Substitutions in a minibinder against a FAS1-like dehydratase domain

The starting design was an 81-residue helical minibinder, set across helices and strands of a FAS1-like dehydratase domain-containing protein from Pseudonocardiaceae. All structures and outcomes here were computed predictions, with no assay behind them.

Target sequence: MYQVGREKIREFADAIGDPQPMYRDADAAKAAGHPDVIAPPTFVMVLFNSYALEAVVRDEGLGLHYDRMVHGDMSFDYARPVQAGDRLAVTTHIDEIMSRAGNDFLILRADIDTADGERVVTAKAQLVVRGE

Starting design: GPSFFALEILRNAKGLRKRYEEMKEYIDEVFEKYSEYSVFLMLSFLAAIFVEYPDLSDEDREALKNLLEHLRRKYREKFLQ

Predicted starting complex, target first:
Amino acid sequence: MYQVGREKIREFADAIGDPQPMYRDADAAKAAGHPDVIAPPTFVMVLFNSYALEAVVRDEGLGLHYDRMVHGDMSFDYARPVQAGDRLAVTTHIDEIMSRAGNDFLILRADIDTADGERVVTAKAQLVVRGE
Amino acid sequence: GPSFFALEILRNAKGLRKRYEEMKEYIDEVFEKYSEYSVFLMLSFLAAIFVEYPDLSDEDREALKNLLEHLRRKYREKFLQ
Repeated sequence: MYQVGREKIREFADAIGDPQPMYRDADAAKAAGHPDVIAPPTFVMVLFNSYALEAVVRDEGLGLHYDRMVHGDMSFDYARPVQAGDRLAVTTHIDEIMSRAGNDFLILRADIDTADGERVVTAKAQLVVRGE
Repeated sequence: GPSFFALEILRNAKGLRKRYEEMKEYIDEVFEKYSEYSVFLMLSFLAAIFVEYPDLSDEDREALKNLLEHLRRKYREKFLQ
């Protein structure tokens, strides 16, 4: 489980250079209709890196060479924004594996739900494992 | 693609201090060749590593911070007014 904190959200928003008050000021977020500070849409990469990518890299049954793996496109499908106070579980799926011209292509999906089972966001990434 | 860079950084986060100039040059090449969205994904990926990567040495963390600041500055200058 990942605990979403206001401080981590602020650190991420600062790192990407997004000064919007809803990412750091609870009163501003509430005025905009949110229960608390919300995370920028790409904050989900924090969870994706720690849970989805780690799961794929550690899966010896896939036989993928981590040192040849590169990230392709990425997309996010939100039911609602990630917000401070969320406790999130990441469920990882490999939706597709394809081989073309000596490269393997993976579609990696992270389904992200609250501890109570509410879907918050689904993140998908294309990973490319380059051949020698 | 700009996404290739993000995984390269993750793979090489330890030892990044030694490869800093190589990575900086790569950022500059990616920045000139790819869409705003792709560059923003790369920025976001670096930011995610920076805020949640617990095992970095102080030297590697400083190098990552400097790469992040470099990319953020260039992104703002080109795409934000």

The binder's N-terminal loop and first helix lay against the target's Met69–Gly72 strand. Its third helix supplied most contacts, running from target Met74 past Thr42 and Ile16 to Lys8, while its fourth helix touched target Ala15.

The first step combined F4W, R11Q and E52Q, and predicted affinity stayed about level. Binder Gln52 kept Glu52's contact with target Val46 but lost the salt bridge to Lys8 and hydrogen bond to Tyr2, suggesting that these were dispensable. Binder position 4 shifted from target Val70 to Met69, and position 11 left target Asp67. The starting sequence remained the working design.

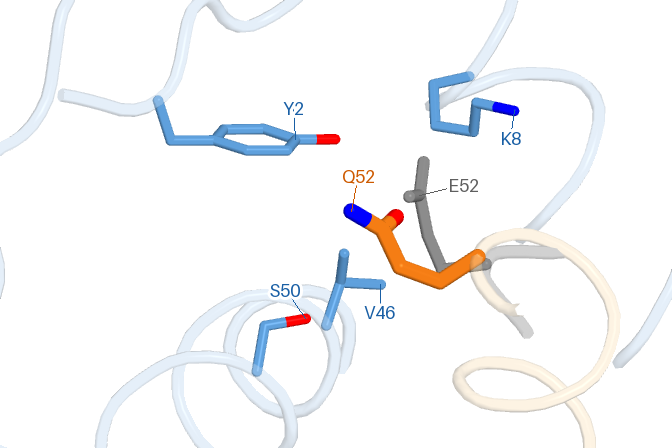
E52Q beside target Tyr2, Lys8 and Val46, with the old side chain gray, the new one orange and target residues blue. Throughout, dashed lines are the polar contacts of just the one model drawn; the text counts only contacts that most of the models share.

With S3G and S44Y, the modelled interaction became much weaker. Binder Ser3's hydrogen bonds to the target strand disappeared. Binder Tyr44 touched target Ile16 but lost serine's hydrogen bond to Thr42, and binder Phe40 lost contact with that threonine, possibly through crowding between the rings.

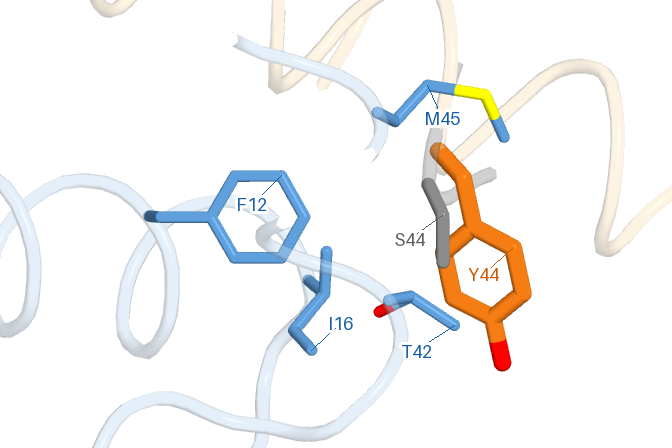
S44Y near target Ile16, Thr42 and Met45.

Pairing L7F with E52Q made little difference in silico. Binder Phe7 met the same target residues as leucine (Leu53, Met69, Val70 and His71), as a hydrophobic replacement might. Binder Gln52 exchanged glutamate's polar contacts for a hydrogen bond to target Ser50. Neither substitution was kept.

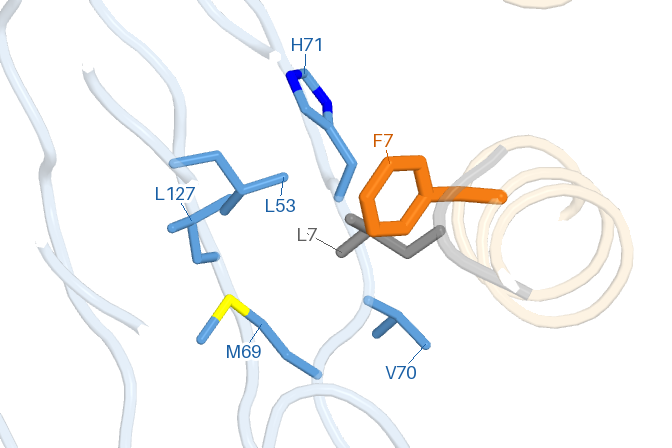
L7F among target Leu53, Met69, Val70 and His71.

A47F, E52W and R72Y together came out far behind in the prediction. The binder could not be placed reliably, so its new contacts were unknown. Its Ala47 had nestled against target Phe12 and Ala15, where a ring may not fit, but the replacement of two hydrogen-bonding residues could also have mattered.

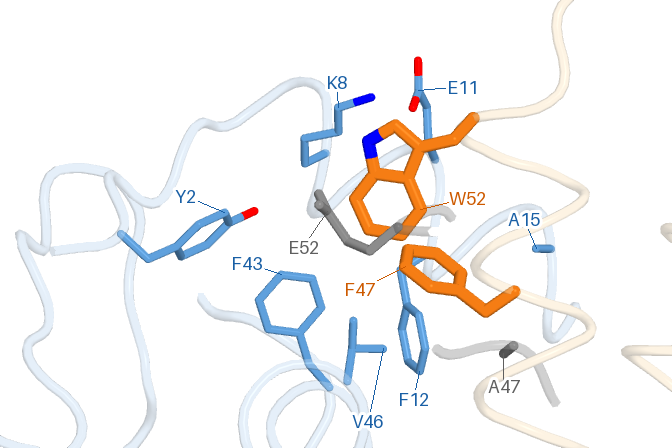
A47F and E52W near target Tyr2, Lys8, Phe12 and Ala15.

The next step, S3G with A6D, gave higher predicted affinity. Both new residues only grazed the target, and binder Ser3's hydrogen bonds were gone, but binder Phe5 now paired its backbone with that of target His71. Glycine's flexibility may have let the loop settle along the strand, although its effect was not separated from the aspartate's. This became the working design.

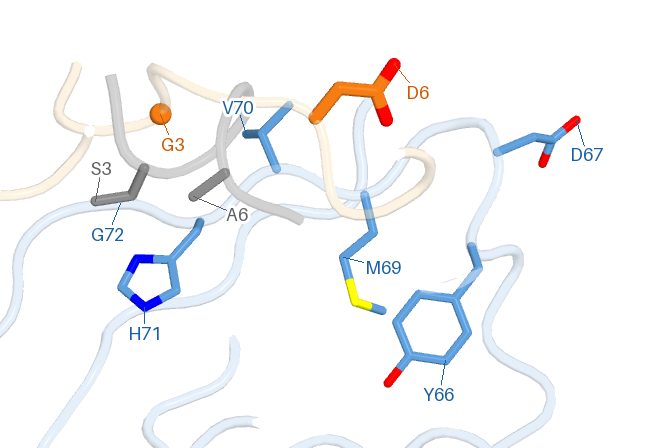
S3G and A6D near target Met69–Gly72, with the old binder laid onto the new pose.

A variant carrying F5I, Y37R and S44Y underperformed badly in silico. The original residues had hydrogen-bonded to target His71, Met74 and Thr42, respectively. No dependable arrangement emerged for the variant, so contacts could not identify the cause.

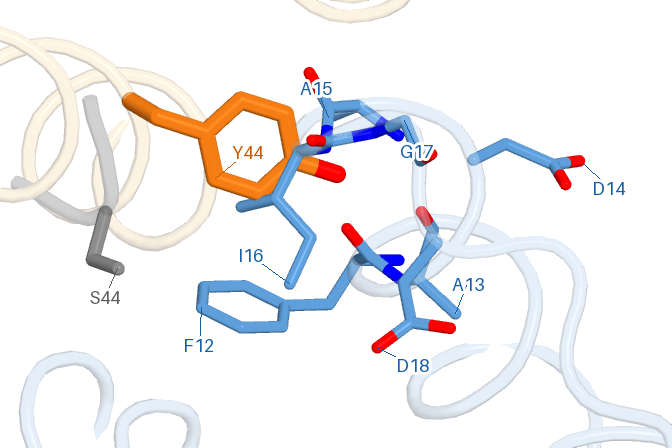
S44Y near target Phe12–Asp18, with the variant laid onto the earlier design's pose.

Predicted affinity was lower with F4N, L7N and Y37M. Binder Leu7 had lain against target Leu53, Tyr66 and Met69; polar Asn7 gave up these contacts, though it hydrogen-bonded to the target's His71 backbone. Binder positions 4 and 5 lost their backbone pairing, and Met37, lacking tyrosine's hydroxyl, lost the bond to target Met74. A looser hold on the strand was a plausible cause.

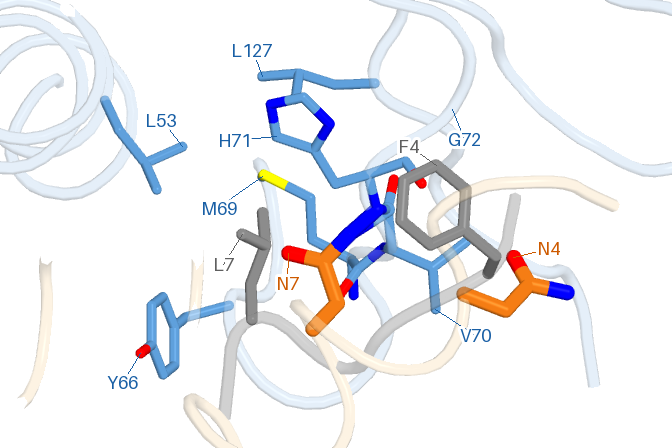
L7N and F4N near target Leu53, Met69, Val70 and His71.

F5I, Y37R and L71I came out ahead in the prediction. Binder Arg37 preserved tyrosine's hydrogen bond to the target's Met74 backbone and added a salt bridge to Asp73, a double role suited to its long, positive side chain. Binder Ile5 retained the backbone pairing with target His71, while position 71 of the binder still made no steady contact. The salt bridge was a likely contributor, though never isolated. All three substitutions entered the working design.

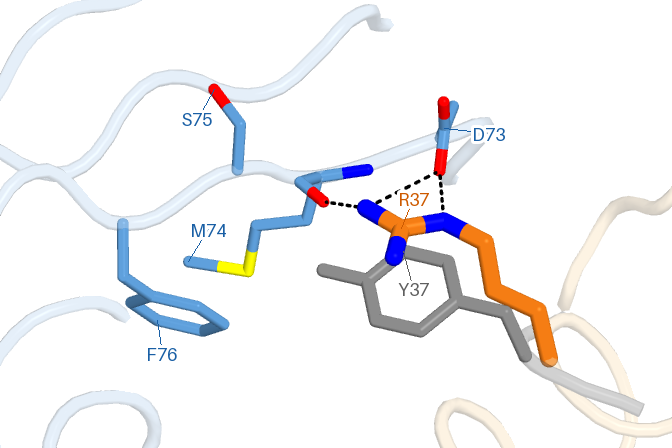
Y37R beside target Asp73 and Met74.

Introducing K18E, E25R and S44Y sharply weakened the modelled interaction and left the binder's placement uncertain. Binder Lys18 and Glu25 had made no steady target contact, so suspicion fell on the loss of Ser44, although the charge reversals might have disturbed the binder itself.

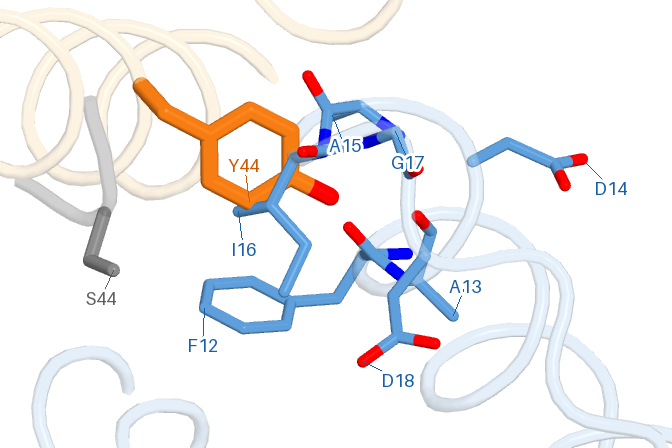
S44Y near target Ala15, Ile16 and Gly17, with the variant overlaid on the earlier design's pose.

F4D, E8I and E52D left the prediction essentially unchanged. Binder Asp4 lost phenylalanine's packing against the target strand and Val128, binder Ile8 lost target Asp67, and the shorter Asp52 reached only target Val46. Binder Leu41 and Ser44 gained contact with target Met45, perhaps compensating. The working design stood.

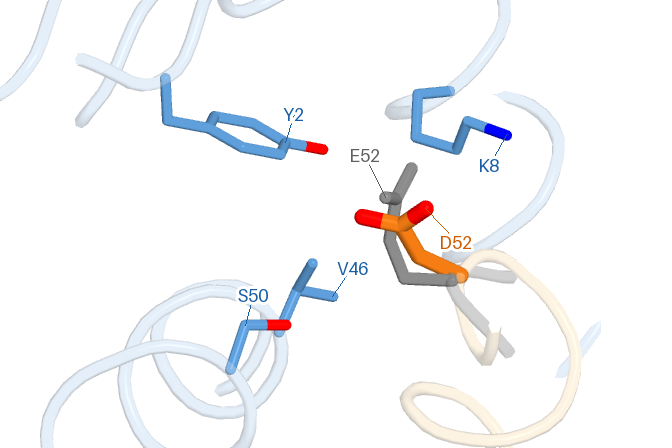
E52D near target Tyr2, Lys8 and Val46.

When F40K accompanied S44Y, predicted affinity held roughly steady. Binder Lys40 abandoned phenylalanine's contacts with target Ile16 and Thr42, while binder Tyr44 covered both, plus target Met45. This suggested that the patch had room for one aromatic ring. New hydrogen bonds from binder Gly3 to target Asp73 may also have helped. The pair was not adopted.

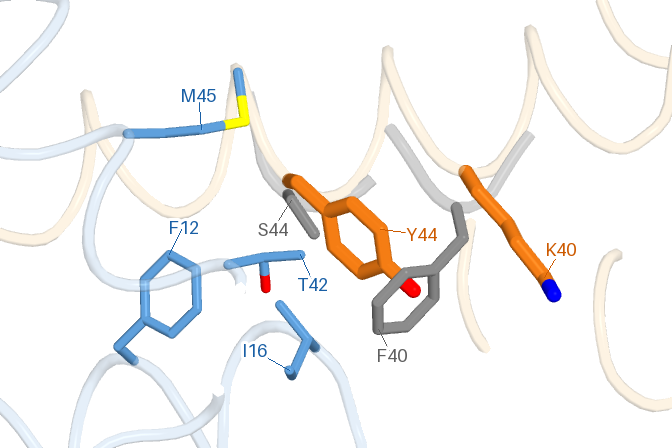
S44Y and F40K near target Ile16, Thr42 and Met45.

The combination of L7F, A47V and E52P fell far behind in silico. Binder Phe7 kept only target His71, losing Leu53 and Met69, while binder Val47 added contact with target Ile16. Binder Pro52 retained none of glutamate's contacts. Proline lacks a backbone amide hydrogen and may have distorted the third helix, though the three effects could not be separated.

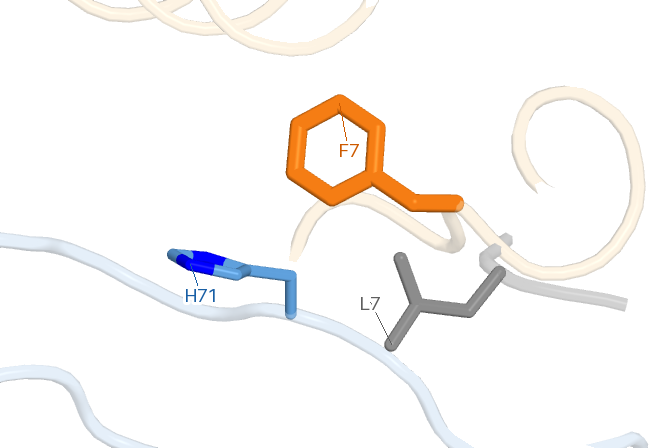
L7F beside target His71, with the old binder laid onto the new pose.

I9T with S44Y produced much lower predicted affinity. Binder position 9 had no steady target contact before or after. Binder Tyr44 occupied target Ile16 and Thr42 without serine's hydrogen bond, and binder Phe40 lost both contacts, again consistent with two rings competing for one patch.

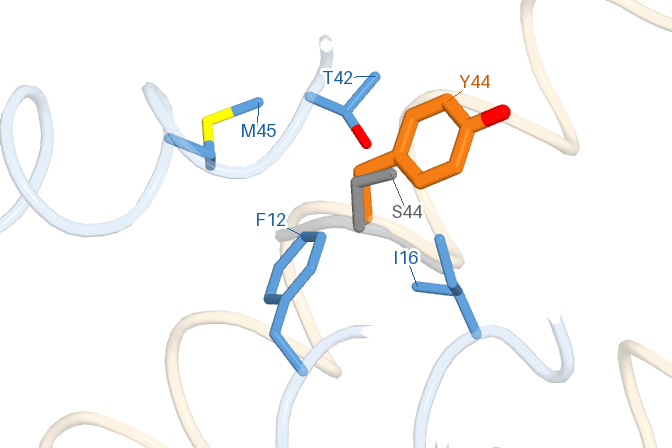
S44Y among target Phe12, Ile16 and Thr42.

After L41M and F45M, the modelled interaction was about as strong as before. Binder position 41 moved from target Met74 to Met45 and Phe76. The binder's own Met45 kept target Met45 and His71 but lost Asn49. Flexible, nonpolar methionines seemed adequate here, but were not carried forward.

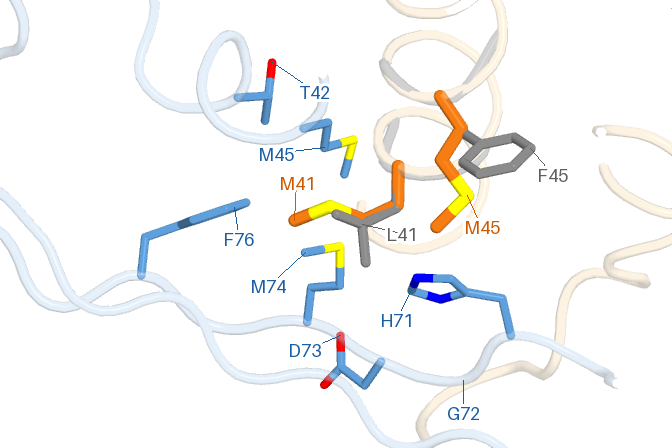
F45M and L41M near target Met45, His71, Met74 and Phe76.

F4S, I5V and V51K underperformed by a wide margin in silico. Binder Ser4 and Val5 only brushed the strand, and the backbone pairing with target His71 and Met69 vanished. Binder Lys51 formed a salt bridge with target Glu11 but lost valine's packing against Phe12 and backbone bond to Lys8. The new charge pair apparently could not offset these losses.

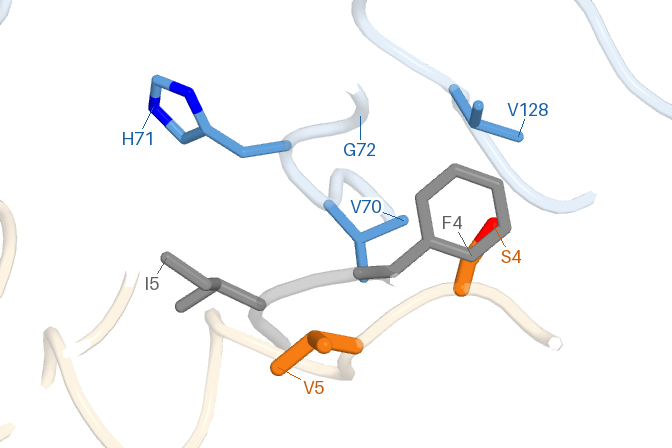
F4S and I5V near target Val70, His71, Gly72 and Val128.

L7Y, F45L and F50R roughly tied with the working design in the prediction and were not kept. Binder Tyr7 lost target Leu53 and Met69, binder Leu45 held only target Met45, and binder position 50 remained without a steady partner. The contacts did not explain why these losses cost so little.

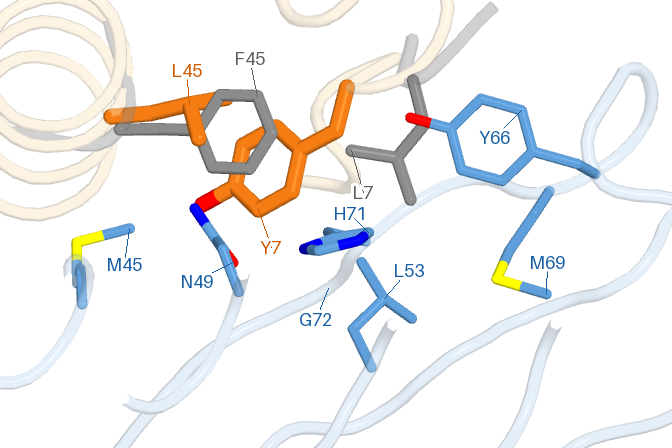
L7Y and F45L near target Met45, Asn49, Leu53, Met69 and His71.

The best design overall carried S3G, F5I, A6D, Y37R and L71I, and had higher predicted affinity than the start, with a confidently modelled interface.

Final design: GPGFIDLEILRNAKGLRKRYEEMKEYIDEVFEKYSERSVFLMLSFLAAIFVEYPDLSDEDREALKNLLEHIRRKYREKFLQ

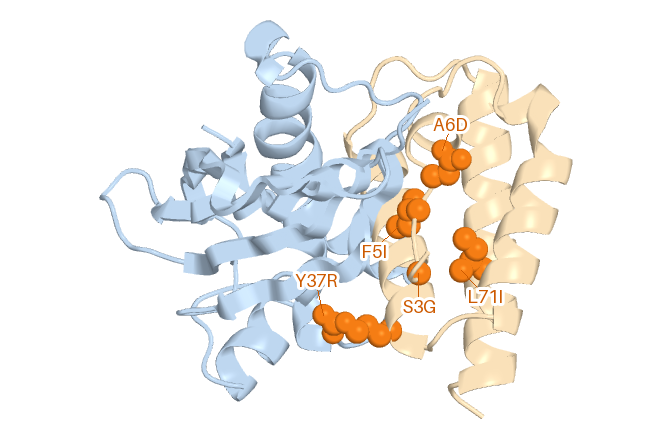
The final complex, with the target pale blue, the binder pale orange and side chains that differ from the start as orange spheres.

For this target, the predictions favored a binder whose positions 5 and 7 paired through the backbone with target His71 and Met69, as seen with Gly3 and Asp6 in the loop. They also favored the combination containing binder Arg37, which reached both target Asp73 and the Met74 backbone. Binder position 7 accepted leucine or, in some combinations, an aromatic residue. Binder positions 41 and 45 tolerated other nonpolar side chains, and position 52 tolerated glutamine or aspartate.

Against the target's helices, the favored binder kept small residues at 44, 47 and 48, flanked by hydrophobic Phe40 and Val51, with its Arg72 bonding to the target's Ala15 backbone. The clearest thing to avoid was binder Tyr44 alongside Phe40. More tentatively, since they came in combinations, the predictions disfavored extra bulk at binder position 47, lysine at 51, proline or tryptophan at 52, and polar substitutions that loosened the backbone pairing with the target strand.